# Design review: a minibinder against Streptococcus gordonii SGO_1818

The target was SGO_1818, a UPF0310 family protein from Streptococcus gordonii. Its binding site spanned helices, strands and loops, mixing exposed hydrophobic side chains with charged ones.

Target sequence: MTRFWIGVVSKEHVLRGVEGGFCQVCHGKKAPLNRMKKGDYLLYYSPKYQMNDQEKLQAFTAVGKILDDTAYQVEMFEDFFPFRRDVSYYQPVKDCPIEQIRQHPQWRQYASQLRYGHFEVSKDFFLYVFDQMKVDRSRNN

Starting binder, 65 residues: MVVRRRRLEAHLETWWLEDAEQWMTDLYVGRRGRRPDYIGSFSDKDPRRALRKALRFALRILLKA

The two are predicted to dock like this:
Amino acid sequence: MTRFWIGVVSKEHVLRGVEGGFCQVCHGKKAPLNRMKKGDYLLYYSPKYQMNDQEKLQAFTAVGKILDDTAYQVEMFEDFFPFRRDVSYYQPVKDCPIEQIRQHPQWRQYASQLRYGHFEVSKDFFLYVFDQMKVDRSRNN
Amino acid sequence: MVVRRRRLEAHLETWWLEDAEQWMTDLYVGRRGRRPDYIGSFSDKDPRRALRKALRFALRILLKA
Repeated sequence: MTRFWIGVVSKEHVLRGVEGGFCQVCHGKKAPLNRMKKGDYLLYYSPKYQMNDQEKLQAFTAVGKILDDTAYQVEMFEDFFPFRRDVSYYQPVKDCPIEQIRQHPQWRQYASQLRYGHFEVSKDFFLYVFDQMKVDRSRNN
Repeated sequence: MVVRRRRLEAHLETWWLEDAEQWMTDLYVGRRGRRPDYIGSFSDKDPRRALRKALRFALRILLKA
């Protein structure tokens, strides 16, 4: 059964993961990654774009599919080896500000869970957000 | 807030996450003079505790480097 997840990560780090084909959540912990199975979907919520931003971003910023069941470690710094999973990200996407989704009946429940950094959501909520992240190709040129 | 130890710097930023009603402290770490990488965010109802959680994690990285 395919499950749907939210991870809380700044947009700058989300974009590094999109470029590198990986996900990393919850200070690089393994356990949150182990809860996800191959074929699960990950939706990123980004409260901020980057360090020292004066304005809030508060938007969903990426959607991806978990590619395998194995977390692996990388070295980011001496003695810091966070865990990652390989992810296939949908591109192109546009940010979905939370203003566009606050009326969804499950939002209040999920908003309170953002403090955990990684948690499961319903398929209905995931699709509601993802639909708003799709880029409209009918307007090209 | 910036915490420096040897070649590494930790940058900690505490802010209010309205929809979760939690204070968040973001932790970035990098080598001096280079762009730091986002490590994670730490939450608490009290901004001082959110900061302390992030600082403890940062010091584990900085003191071992």

All structures and binding effects described here came from computational prediction, and none was measured in a laboratory.

The starting binder, which served as the first lead, engaged the target mainly through three strands and a helix. Strand 2 lay along target Pro47, Lys48 and Met51, strand 3 reached from target Arg115 to Phe77, and strand 4 met target His13, Arg16 and His27. The helix covered target Phe80.

## 1. Glu13→Ala and Tyr38→Asn

The first design combined Glu13→Ala in strand 2 with Tyr38→Asn in strand 4, and predicted affinity fell. Binder Glu13 had formed a salt bridge with target Lys48 and a hydrogen bond to the Asn52 backbone, while Tyr38 had rested against target Val9, Ser10 and His13.

The variant could not be placed reliably, so its contacts were unknown. Losing either the charge or the aromatic surface could have been responsible, and neither substitution was kept.

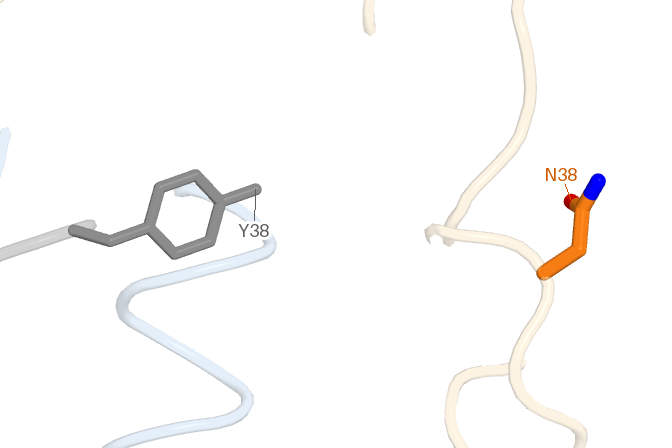
Tyr38→Asn is shown with the old binder laid onto the new pose; in all close-ups the old side chain is gray, the new one orange and any target residues blue. Each close-up shows one of several predicted models, with close polar atoms joined by dashes; only those that persist from model to model count as bonds in the text.

## 2. His11→Phe and Glu13→Asp

With His11→Phe and Glu13→Asp, both in strand 2, the design underperformed the current lead in silico. Binder His11 had leaned on target Met51, and Glu13 had paired with target Lys48. Aspartate keeps the charge but is one carbon shorter, so it may have lacked the reach, while phenylalanine adds bulk and removes polarity. No dependable binding mode emerged to distinguish these explanations, and both substitutions were dropped.

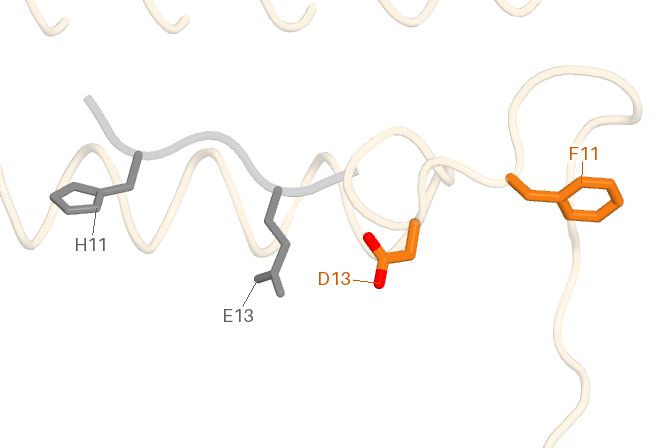
Glu13→Asp and His11→Phe are shown with the old binder superimposed on the new pose.

## 3. Gln22→Arg and Asp37→Phe

Gln22→Arg in strand 3 and Asp37→Phe in strand 4 were together expected to hurt binding. Binder Gln22 had lain against target Arg115, and Asp37 had formed a salt bridge with target Arg16 while touching Met76 and Phe77.

The new geometry was uncertain, but both changes plausibly worsened the electrostatics: one brought a positive charge toward an arginine, and the other took away an arginine's acidic partner. The lead was unchanged.

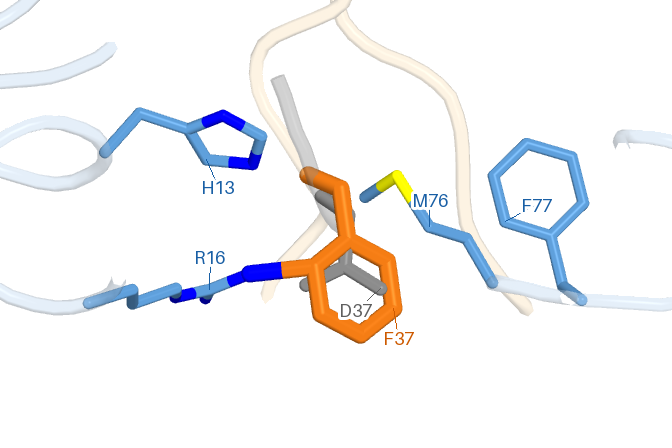
Asp37→Phe is shown with target His13, Arg16, Met76 and Phe77.

## 4. Leu8→Ala and Lys64→Arg

Leu8→Ala in strand 2 and Lys64→Arg in the helix left computed binding about level. Binder Leu8 had only grazed target Phe77, and alanine made no persistent contact. Arg64 rested on target Asp79 as lysine had, consistent with an exchange between long, positive side chains. Elsewhere, binder Glu13 gained packing with target Met51 and Asn52, and Glu18 a hydrogen bond to target Gln58, without net benefit. The pair was not carried forward.

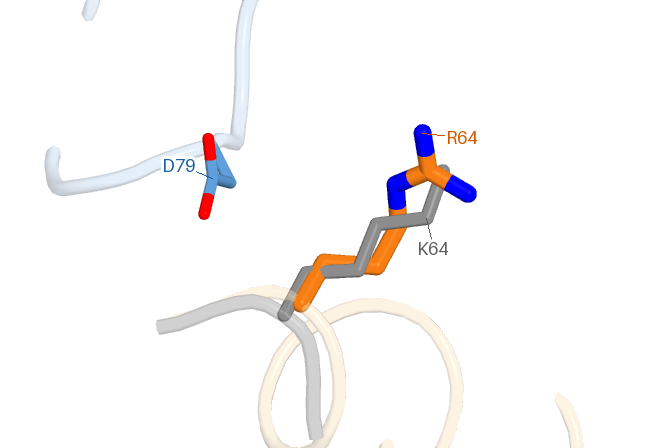
Lys64→Arg is shown beside target Asp79.

## 5. Tyr28→Leu and Tyr38→Leu

When Tyr28→Leu in strand 3 accompanied Tyr38→Leu in strand 4, predicted affinity decreased. Binder Tyr28 had both pressed against target Met51 and hydrogen-bonded to its backbone, and Tyr38 had covered target Val9, Ser10 and His13. Leucine remains hydrophobic but offers neither a ring nor a hydroxyl. The modelled complex was too uncertain to show which loss mattered, and the design was set aside.

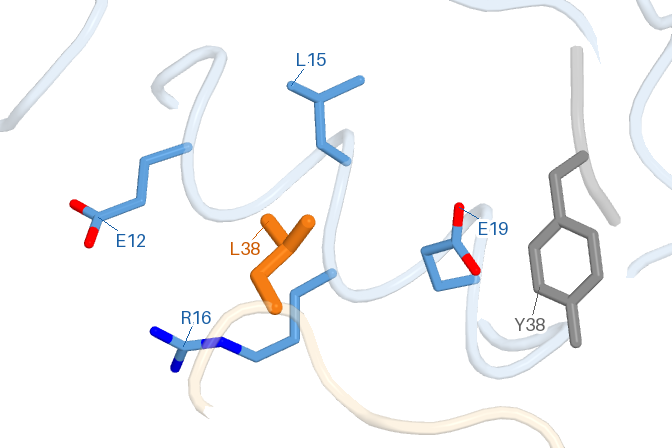
Tyr38→Leu is shown with target Glu12, Leu15, Arg16 and Glu19, with the old binder overlaid on the new pose.

## 6. Tyr38→Ser and Ser41→Leu

Strand 4 received Tyr38→Ser and Ser41→Leu, and computed binding went down. Serine could probably replace little of the tyrosine's packing around target Val9 and His13. Binder Ser41 had hydrogen-bonded through its backbone to target His27, a close approach that leucine might have crowded. Without a trustworthy pose, both explanations remained inferences. The starting design stayed the current lead.

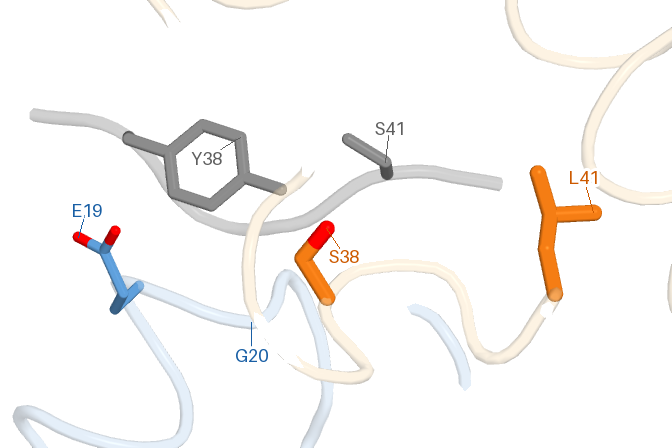
Tyr38→Ser and Ser41→Leu are shown with target Glu19 and Gly20, with the old binder laid onto the new pose.

## 7. Ser41→Gly and Arg48→Glu

After Ser41→Gly in strand 4 and Arg48→Glu in the helix, predicted affinity rose slightly. Gly41 preserved the backbone hydrogen bond to target His27, which needed no side chain, and binder position 48 had no lasting target contact before or after. Binder Leu8 now settled against target Phe77, and Tyr38 gained a backbone hydrogen bond to target His13.

Glycine may have let the strand adjust, or the reduced positive charge may have suited a site rich in basic residues. Neither effect was isolated, and both substitutions entered the current lead.

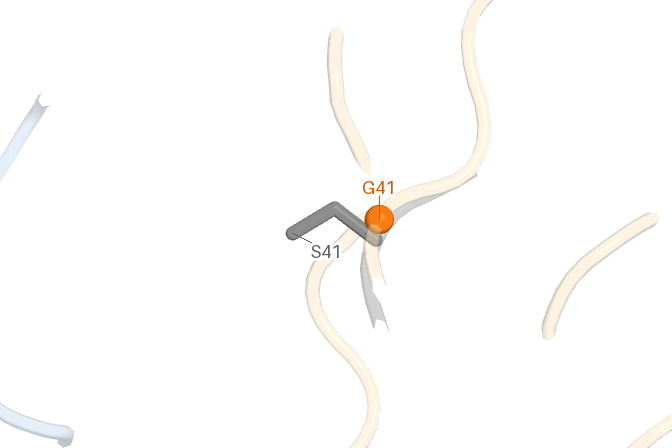
Ser41→Gly is shown in close-up.

## 8. Met24→Phe

The single substitution Met24→Phe, in strand 3, was expected to hurt binding. Methionine had made no consistent contact with the target, and the variant's placement was unresolved, so the contacts did not explain the result. A rigid ring may have been harder to accommodate than flexible methionine among this lead's side chains. Met24 was retained.

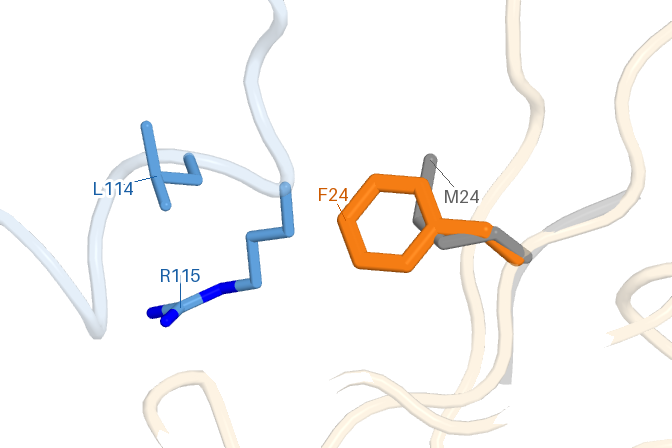
Met24→Phe is shown with target Leu114 and Arg115.

## 9. Leu17→Val

Leu17→Val in strand 2 underperformed in silico. In the current lead, Leu17 only brushed target Tyr45 and Leu114, and the valine design gave no reliable pose. Such light contact explained little, although a shorter side chain branching nearer the backbone might have reached less well or altered the strand's packing. Leucine stayed.

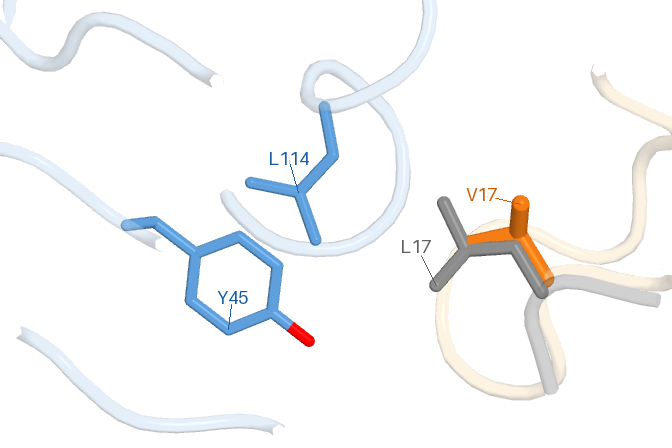
Leu17→Val is shown with target Tyr45 and Leu114.

## 10. Phe42→Asn

With Phe42→Asn in strand 4, predicted affinity fell sharply. Binder Phe42 had packed against target His27, and the variant found no convincing position on the target. Small, polar asparagine cannot offer a histidine ring the same broad surface, so this packing probably anchored the interface, though the phenylalanine may also have supported the binder's fold. The substitution was discarded.

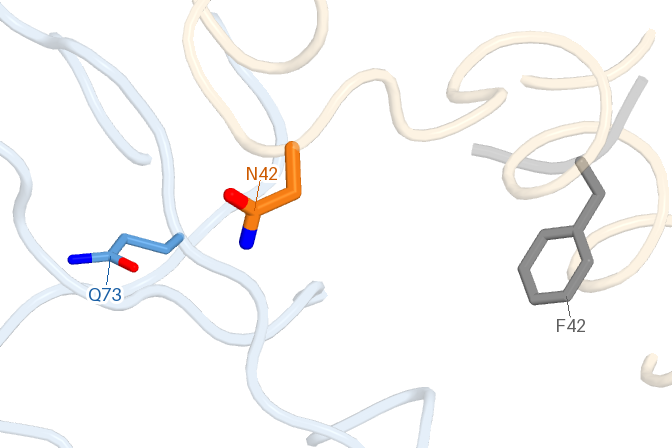
Phe42→Asn is shown with target Gln73, with the old binder superimposed on the new pose.

## 11. Leu8→Met

Leu8→Met in strand 2 made little difference to predicted affinity. Methionine met target Phe77 as leucine had, suggesting that either hydrophobic shape would serve. The backbone of binder Ala65 gained a hydrogen bond to target Asp79, while that of Tyr38 lost its bond to target His13. The current lead kept Leu8.

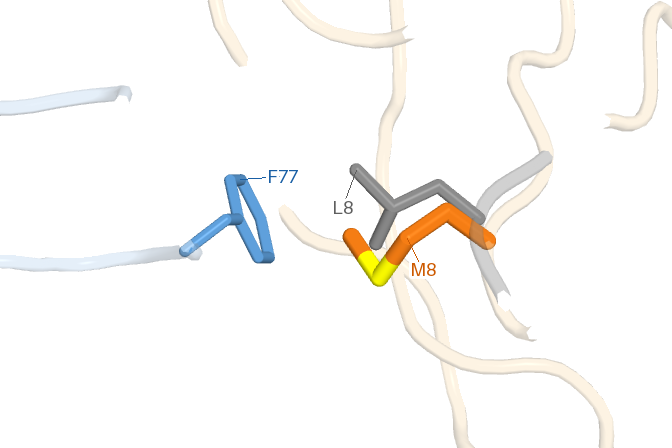
Leu8→Met is shown beside target Phe77.

## 12. Tyr38→Leu

Tyr38→Leu, now made alone in strand 4, left computed binding essentially unchanged. Leucine maintained the packing against target Val9 and His13 and the backbone hydrogen bond to His13. Binder Leu17 gained contact with target Leu114, while Leu8 and Ile39 lost theirs with target Phe77.

A sizeable hydrophobic residue therefore seemed sufficient at position 38. This cast suspicion on Tyr28→Leu in design 5, although the lead had changed in between. Tyr38 was kept.

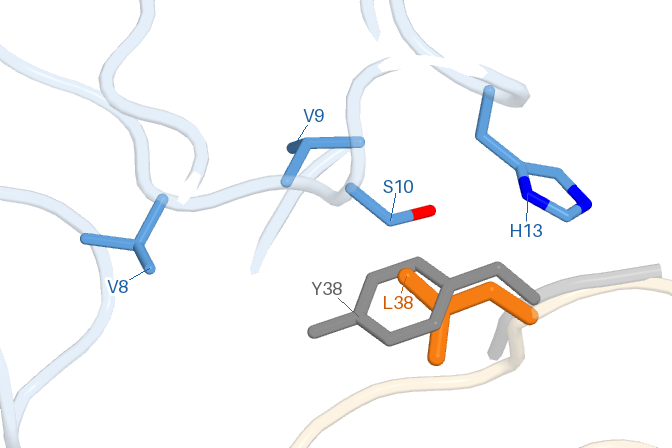
Tyr38→Leu is shown with target Val8, Val9, Ser10 and His13.

## 13. Trp15→Tyr

Trp15→Tyr was made in strand 2, and predicted affinity increased greatly. Tyrosine lay against target Pro47 and Lys48 just as tryptophan had, so its own partners did not explain the gain.

Farther along the binder, Leu17 gained packing with target Pro47, Asp19 a hydrogen bond to target Trp107, and Ala20 contact with target Leu114. Binder Leu8 and Arg35 lost packing with target Phe77 and Glu12, respectively, and the Tyr38 backbone bond to target His13 disappeared. The smaller ring may have allowed the strand and adjoining loop to seat more closely. This design became the current lead.

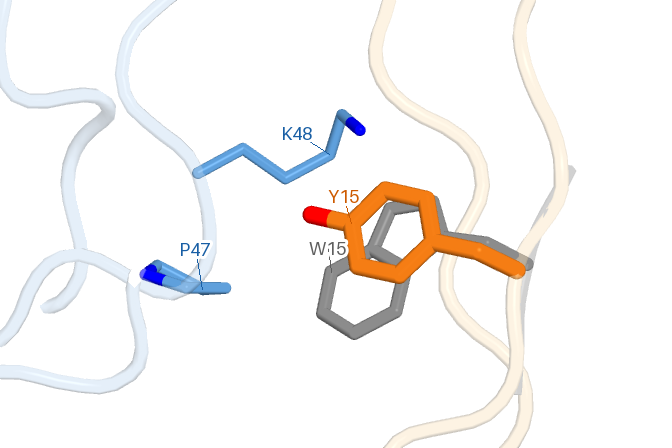
Trp15→Tyr is shown with target Pro47 and Lys48.

## 14. Gln22→Ser and Met24→Phe

Gln22→Ser and Met24→Phe, both in strand 3, together outperformed the current lead in silico. Ser22 kept glutamine's contact with target Arg115. Whereas Met24 had just skimmed target Val8, Phe24 packed against target Leu114 and Arg115. Binder Arg7 also gained a salt bridge with target Glu78, Glu13 contact with target Met51, and Tyr15 contact with target Lys56.

Since Met24→Phe alone had lowered predicted affinity in design 8, its effect apparently depended on context. The smaller Ser22 may have made room for the ring, or Tyr15 may have changed the seating; no variant separated these possibilities. Both substitutions were kept.

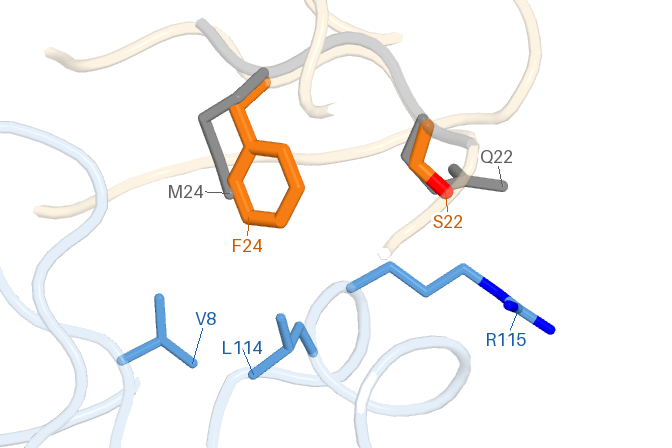
Met24→Phe and Gln22→Ser are shown with target Val8, Leu114 and Arg115.

## What the predictions favor

Design 14 was the best overall, with predicted affinity far above the start and a confidently modelled interface. It carried Trp15→Tyr, Gln22→Ser, Met24→Phe, Ser41→Gly and Arg48→Glu.

Final sequence: MVVRRRRLEAHLETYWLEDAESWFTDLYVGRRGRRPDYIGGFSDKDPERALRKALRFALRILLKA

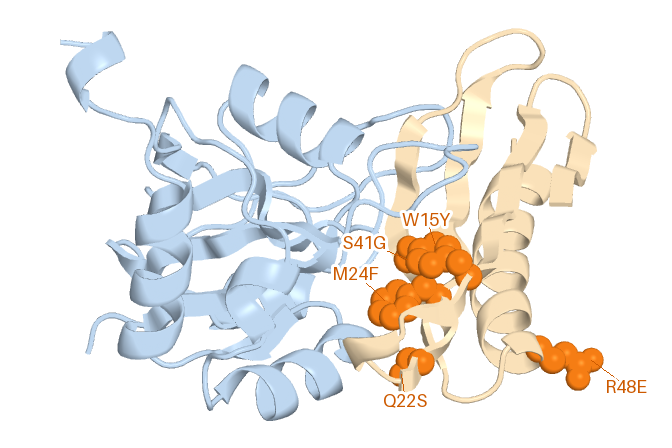
The final complex is shown with the target pale blue, the binder pale orange and the side chains that differ from the start as orange spheres.

The predictions most clearly favor phenylalanine at binder position 42 against target His27, tyrosine over tryptophan at 15 against target Pro47 and Lys48, and leucine over valine at 17. They favor Phe24 against target Leu114 and Arg115 when accompanied by Ser22 and Tyr15, and slightly favor Gly41 with Glu48.

Less directly, paired substitutions support glutamate at 13 for target Lys48, aspartate at 37 for target Arg16, and tyrosine at 28 for target Met51. Position 38 accepts tyrosine or leucine over target Val9 and His13, while positions 8 and 64 appear tolerant of the changes tried.

The predictions argue against a small polar residue at 42 and, more tentatively, against one at 38, added bulk at 41, positive charge at 22, or shortening or removing the acids that face the target's basic residues.